# Mutating a nanobody against a DUF503 domain-containing protein

The target is a DUF503 domain-containing protein from a Clostridia bacterium.

Target sequence: MNSLRPGEKKKNMLVGTCFLTLYIHSSISLKDKRRVVQGLCHRLRKRFPVCVAEIDYQEYWQKAGLGVAYLSNESSQIYRVLQQVVNYVDCSADVEIVDFFIEIL

Starting nanobody, numbered sequentially along its chain: QVQLQESGGGLVQAGGSLRLSCTTSGFTSGITKLSWFRQAPGEEREFVGRIKISDGSTRYADSVKGRFTISRDNAKNTFYLQMNSLKTEDTAVYYCAALVLTPRGVYWGQGTQVTVSS

Backbone model:
Amino acid sequence: MNSLRPGEKKKNMLVGTCFLTLYIHSSISLKDKRRVVQGLCHRLRKRFPVCVAEIDYQEYWQKAGLGVAYLSNESSQIYRVLQQVVNYVDCSADVEIVDFFIEIL
Amino acid sequence: QVQLQESGGGLVQAGGSLRLSCTTSGFTSGITKLSWFRQAPGEEREFVGRIKISDGSTRYADSVKGRFTISRDNAKNTFYLQMNSLKTEDTAVYYCAALVLTPRGVYWGQGTQVTVSS
């Protein structure tokens, strides 16, 4: 589907996003899930130059949707940084990645 | 292109066993994790378990622990989900999914139906 108008990139400003769907296997309550997800978000903000938040599945005890955003003037750098985020999350002990996708807006 | 193909689904009575296969082809050297998921009609996709390529370690959802086992063959192009002590609640389409970091993505098979009758 040709859904987007071309060329509204101001001075080579690109925004990349990554949505991760996560399974939290050790969680037995919303409190447990919230603790795990907040800790993960904190570590991501410290380690990577990204914005991150839980943006979906807030009511689920064992499921979370994380949104991650990164701004750059090069698409190759966006993919590199967001892929590093995915790799970091995949190595985390408390979560399993169910799905992810990376998109440049 | 990466392809994953599930097989081995079918109809089985409660208490029975079934073994699913996931055959991988294409850029299989880039796979870091092979996971199994399931989805019943009208429900969300549910994690079943996964095996990591680097060390063979497995993890399972609580609902299947002790009943399901993930393994792979020596050629490392086929992965198995051994399902024992099946319950009617296990009825679903089962998918294998490969997490690939280069080229990046999660790649899915088309699914195989498992139906557990009482």

All structures and outcomes described here are computed predictions that no measurement has verified.

## Round 1: K33R

The starting nanobody is the first reference. Its Lys33, in CDR1, forms salt bridges with target Asp90 and Glu96. The K33R variant is predicted to bind about as tightly as the reference, which stays unchanged.

Arginine keeps these bridges, rests against target Asp90 and Ile97, and hydrogen-bonds to the Ile97 backbone. Binder Arg104 loses contact with target Tyr79, possibly offsetting the gains.

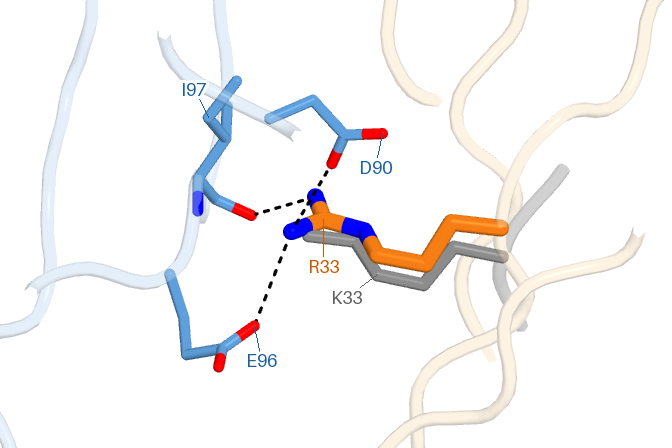
K33R, with the old side chain in gray, the new one in orange, and target Asp90, Glu96 and Ile97 in blue. Throughout, dashed lines are the polar contacts of just the one model drawn; some don't hold up in repeat predictions, and the text doesn't count them.

## Round 2: K52L

Binder Lys52, in CDR2, only grazes target Asp90 and Cys91. The predicted effect of K52L on binding is neutral, so the reference stands.

Leucine finds no lasting contact, which suggests that neither side chain contributes much here.

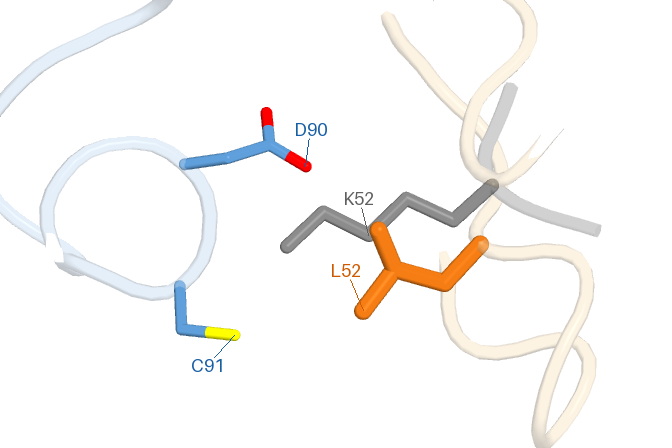
K52L beside target Asp90 and Cys91.

## Round 3: K33H

Histidine replaces the CDR1 lysine that pairs with target Asp90 and Glu96. If K33H were made, binding would be expected to suffer.

The variant cannot be placed reliably on the target. Histidine is shorter and mostly uncharged, so it probably cannot maintain the salt bridges.

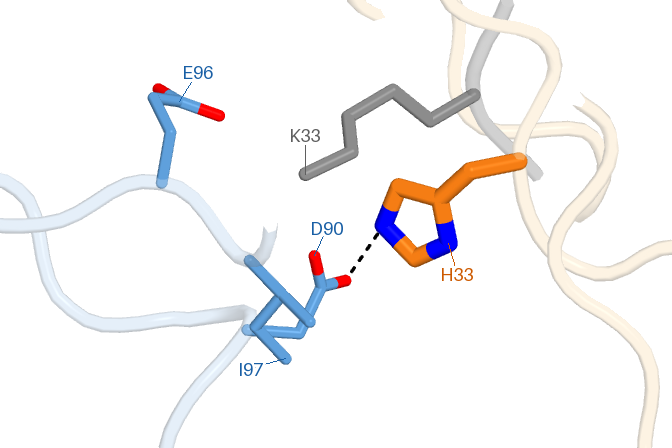
K33H with target Asp90, Glu96 and Ile97.

## Round 4: K33Y

The same lysine, bridging target Asp90 and Glu96, becomes tyrosine. The predicted consequence is greatly weakened binding.

No dependable structure of the complex emerges. A rigid, neutral ring is presumably a poor match for neighboring carboxylates.

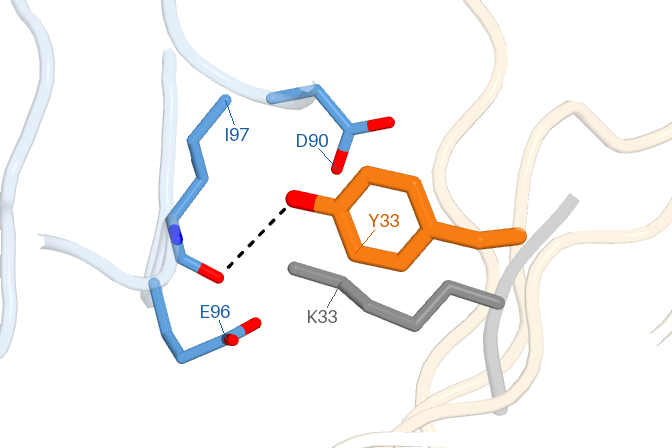
K33Y near target Asp90, Glu96 and Ile97.

## Round 5: K33M

Methionine, flexible and unbranched like lysine, takes over binder position 33 opposite target Asp90 and Glu96. The K33M variant is predicted to bind far less tightly than the reference.

Its placement is again uncertain. Because methionine roughly preserves lysine's shape, the missing positive charge is the likely cause.

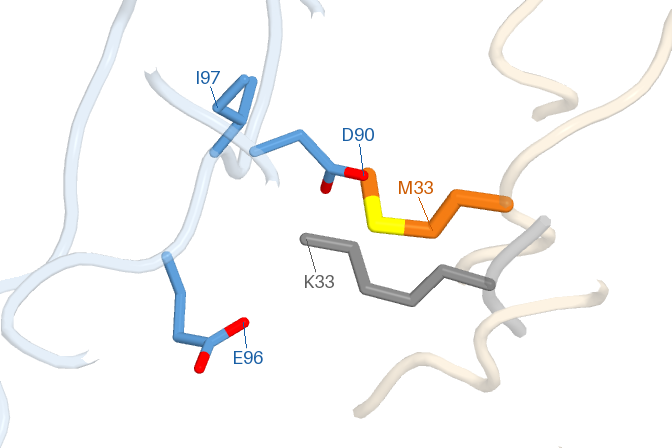
K33M alongside target Asp90, Glu96 and Ile97.

## Round 6: V106L

Binder Val106, in CDR3, lies against Asp99 and Phe100 on a target strand. When V106L is evaluated for binding, the computed call is neutral, and valine stays.

Leucine touches Asp99 but no longer Phe100, and binder Arg104 parts from target Tyr79. The longer hydrophobic side chain seems tolerated without offering an advantage.

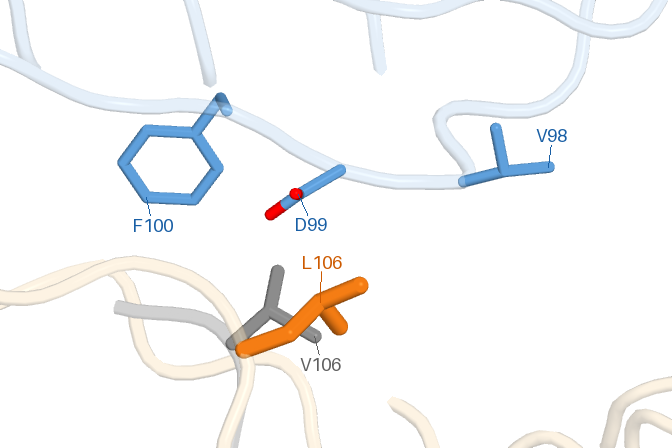
V106L with target Val98, Asp99 and Phe100.

## Round 7: R50H

Binder Arg50, in CDR2, forms a salt bridge with target Glu96. If R50H were made, binding would be expected to improve, and this variant becomes the reference.

Histidine sits against Glu96 and hydrogen-bonds to it. Elsewhere, binder Ser35 gains a hydrogen bond to Glu96, framework Phe47 meets target His25, and framework Trp108 hydrogen-bonds to the backbone of target Val98. The smaller residue may let the surfaces settle closer, repaying the lost salt bridge.

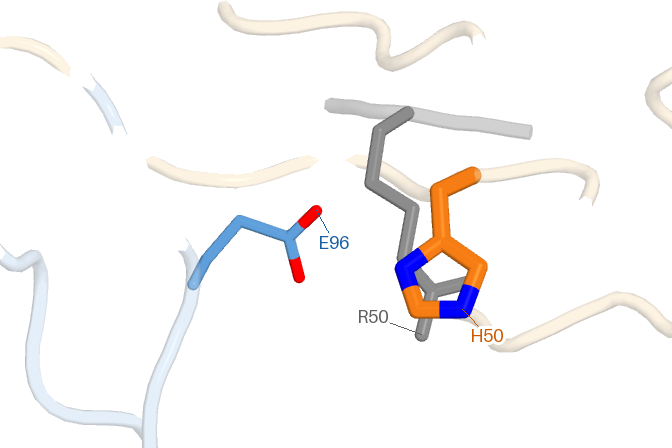
R50H next to target Glu96.

## Round 8: K33R

In the reference carrying R50H, binder Lys33 leans on target Asp90 and pairs with both Asp90 and Glu96. The modelled consequence of K33R is much weaker binding, so lysine remains.

Arginine makes the same contacts as lysine, so they do not explain the drop. The hydrogen bond to target Ile97 seen in round 1 is absent.

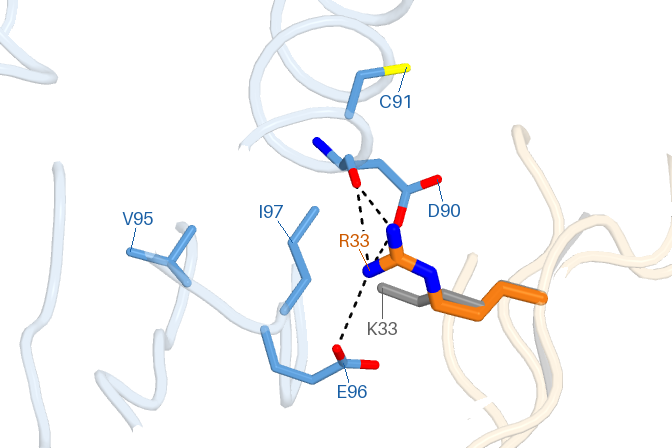
K33R among target Asp90, Cys91, Val95, Glu96 and Ile97.

## Round 9: K52F

Phenylalanine replaces binder Lys52, which still only brushes target Asp90 and Cys91. The K52F variant is predicted to bind more tightly than the reference, making R50H+K52F the new reference.

The ring packs against Asp90 on the target helix. Since leucine brought no gain in the starting design, a broad aromatic face may matter more than simply removing the charge.

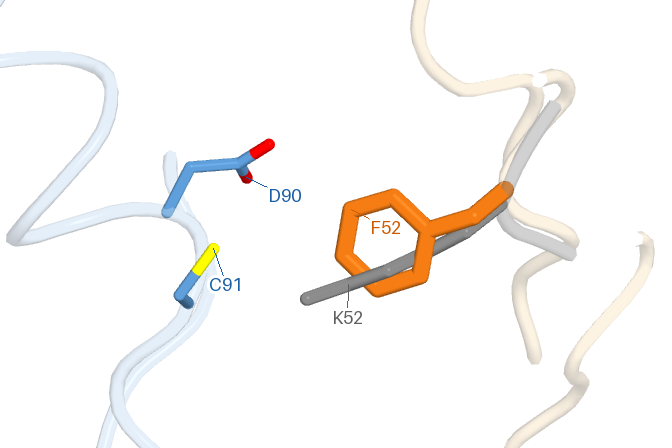
K52F beside target Asp90 and Cys91.

## Round 10: K33H

With Phe52 present, binder Lys33 retains its salt bridges to target Asp90 and Glu96. K33H is evaluated in this setting, and the predicted effect on binding is strongly unfavorable.

As in round 3, no trustworthy arrangement is found. The acidic pair apparently still calls for a long, positive side chain.

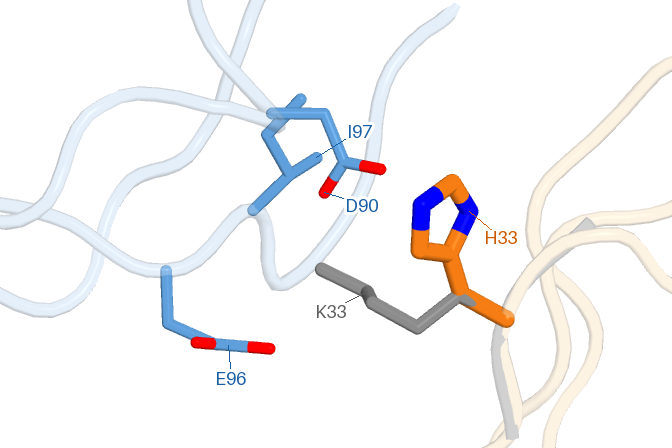
The K33H variant laid onto the earlier design's pose, with target Asp90, Glu96 and Ile97.

## Round 11: R59L

Binder Arg59, in CDR2, contacts the target loop residues His25 and Ala93 and hydrogen-bonds to the Ala93 backbone. With R59L, binding would be expected to weaken.

Leucine only skims target His25, Ala93 and Glu96. Its shorter reach and lack of a side-chain hydrogen-bond donor probably account for the loss.

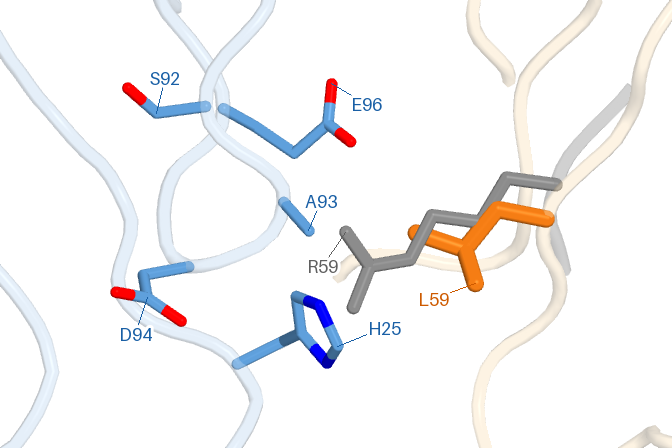
R59L with target His25, Ser92, Ala93, Asp94 and Glu96.

## Round 12: R104W

Binder Arg104, in CDR3, now rests on target Phe101. The predicted consequence of R104W is weakened binding.

Tryptophan lies against target Gln83 and Phe100 and hydrogen-bonds to Gln83, but binder Phe52 loses its contact with target Asp90. Accommodating the bulky ring may shift the nanobody at the expense of packing elsewhere.

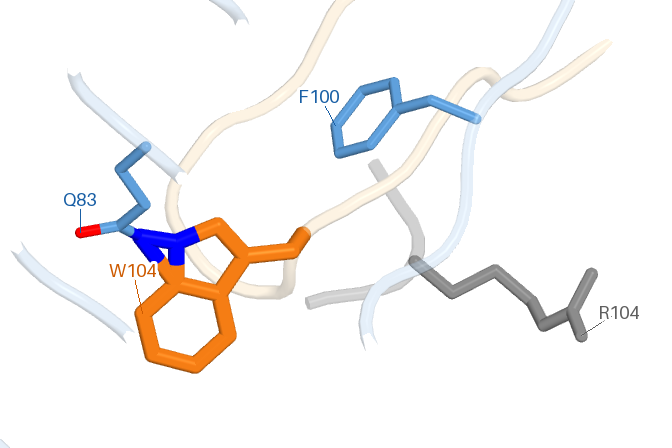
R104W with target Gln83 and Phe100, the old binder laid onto the new pose.

## Round 13: R59I

Isoleucine replaces binder Arg59, the partner of target His25 and the Ala93 backbone. The R59I variant is computed to bind far less tightly than the reference.

Isoleucine holds no stable contact, and binder Phe52 comes away from target Asp90. Like leucine, it cannot supply arginine's hydrogen bond, and its branching near the backbone may fit even less well.

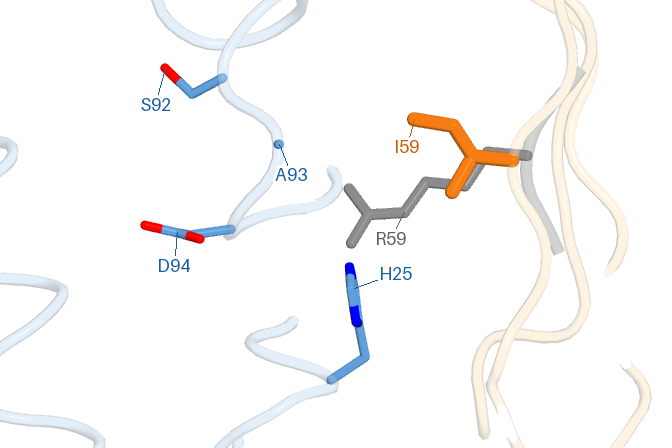
R59I near target His25, Ser92, Ala93 and Asp94.

## Round 14: R104S

Binder Arg104, which touches target Phe101, is shortened to serine. The computed call on binding is neutral, and the reference keeps arginine.

Serine contacts target Phe100 instead. Neither length nor positive charge appears essential at this position in this reference.

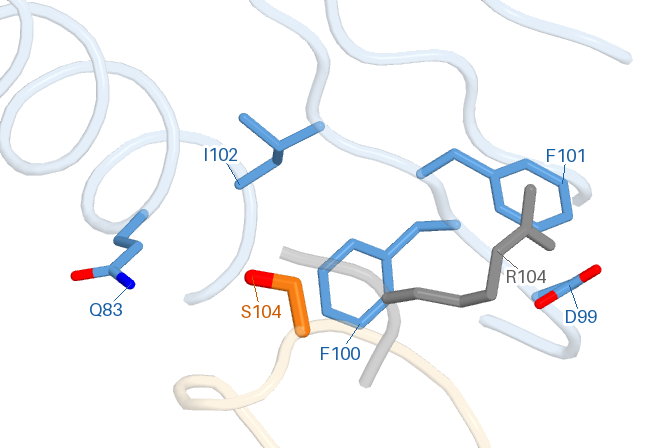
R104S with target Gln83, Asp99, Phe100, Phe101 and Ile102.

## Round 15: G105Y

Binder Gly105, in CDR3, makes only glancing contact with target Phe100. If G105Y were made, binding would be expected to fall sharply.

The modelled complex is too uncertain to reveal new contacts. Tyrosine may lack room, or the loop may need a backbone shape that glycine adopts more easily.

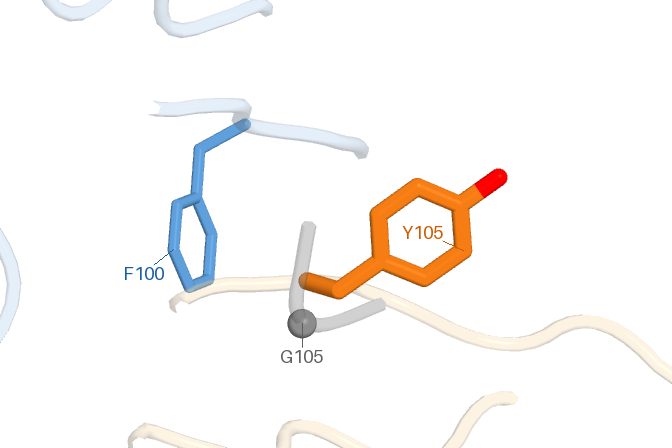
The G105Y variant laid onto the earlier design's pose, beside target Phe100.

## Round 16: V106K

Binder Val106 now lies across target Val98, Asp99 and Phe100. The predicted consequence of V106K is a large loss of binding.

The variant has no reliable position on the target. Although Asp99 offers an opposite charge, its neighbors are hydrophobic, and burying lysine there is probably costly. That fits the earlier tolerance of leucine.

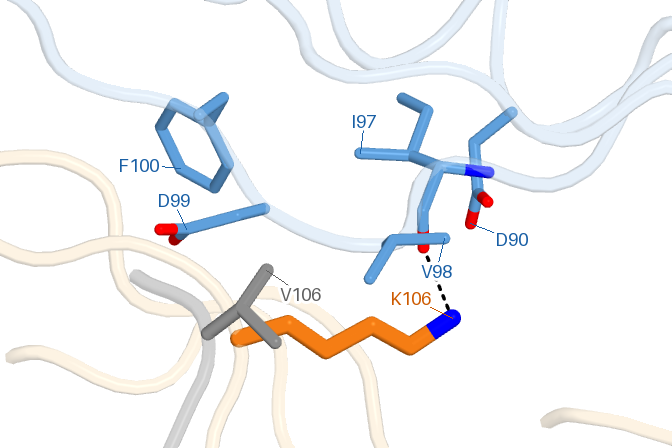
V106K with target Asp90, Ile97, Val98, Asp99 and Phe100.

## Round 17: K33R

In the R50H+K52F reference, binder Lys33 touches target Asp90 and forms salt bridges with Asp90 and Glu96. The K33R variant is predicted to bind more tightly than the reference and replaces it.

Arginine preserves the bridges, packs against Glu96 and hydrogen-bonds to the backbone of target Ile97. Binder Arg104 also gains a salt bridge with target Asp99. The same mutation was neutral at the start and strongly unfavorable with R50H alone, so its benefit appears to depend on Phe52, which may help position it beside Asp90.

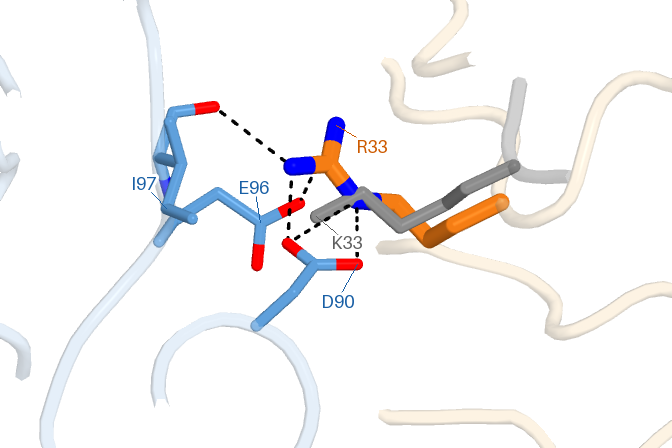
K33R with target Asp90, Glu96 and Ile97.

## The resulting design: K33R+R50H+K52F

The best design overall carries K33R+R50H+K52F. It is predicted to bind far better than the starting nanobody, and its interface is modelled with confidence.

Final sequence: QVQLQESGGGLVQAGGSLRLSCTTSGFTSGITRLSWFRQAPGEEREFVGHIFISDGSTRYADSVKGRFTISRDNAKNTFYLQMNSLKTEDTAVYYCAALVLTPRGVYWGQGTQVTVSS

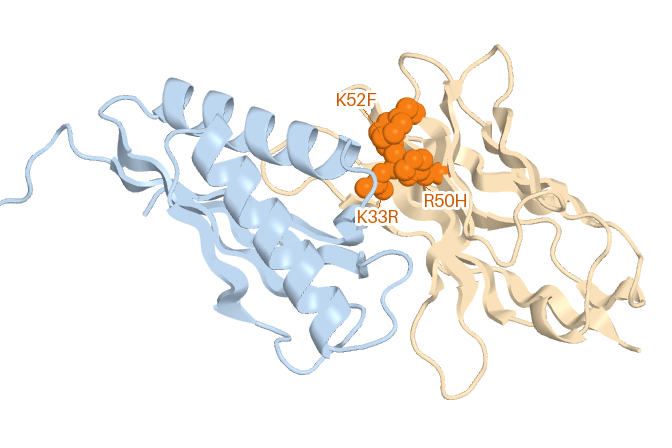
The whole final complex, with the target in pale blue, the binder in pale orange, and the K33R+R50H+K52F side chains as orange spheres.

## What this target wants from a binder

The predictions favor a binder organized around target Asp90 and Glu96. Binder position 33 needs a long, positive side chain to span them, with arginine preferred once His50 and Phe52 are both present. Compact polar residues, binder His50 and Ser35, hydrogen-bond to Glu96, while an aromatic ring at position 52 covers target Asp90 and Cys91. Binder Arg59 supplies a long-reaching hydrogen-bond donor for the backbone of target Ala93.

Along the target strand from Glu96 to Phe100, the favored design presents hydrophobic side chains: Leu99 and Val106 from CDR3, and Phe37, Phe47 and Trp108 from the framework. Of these, only position 106 was varied.

The predictions argue against uncharged residues at binder position 33, branched aliphatic residues at 59, tyrosine in place of Gly105, and lysine at 106. Position 104 accepts arginine or serine but fares worse with tryptophan. Even a conservative exchange of lysine for arginine is worth reassessing whenever its neighbors change.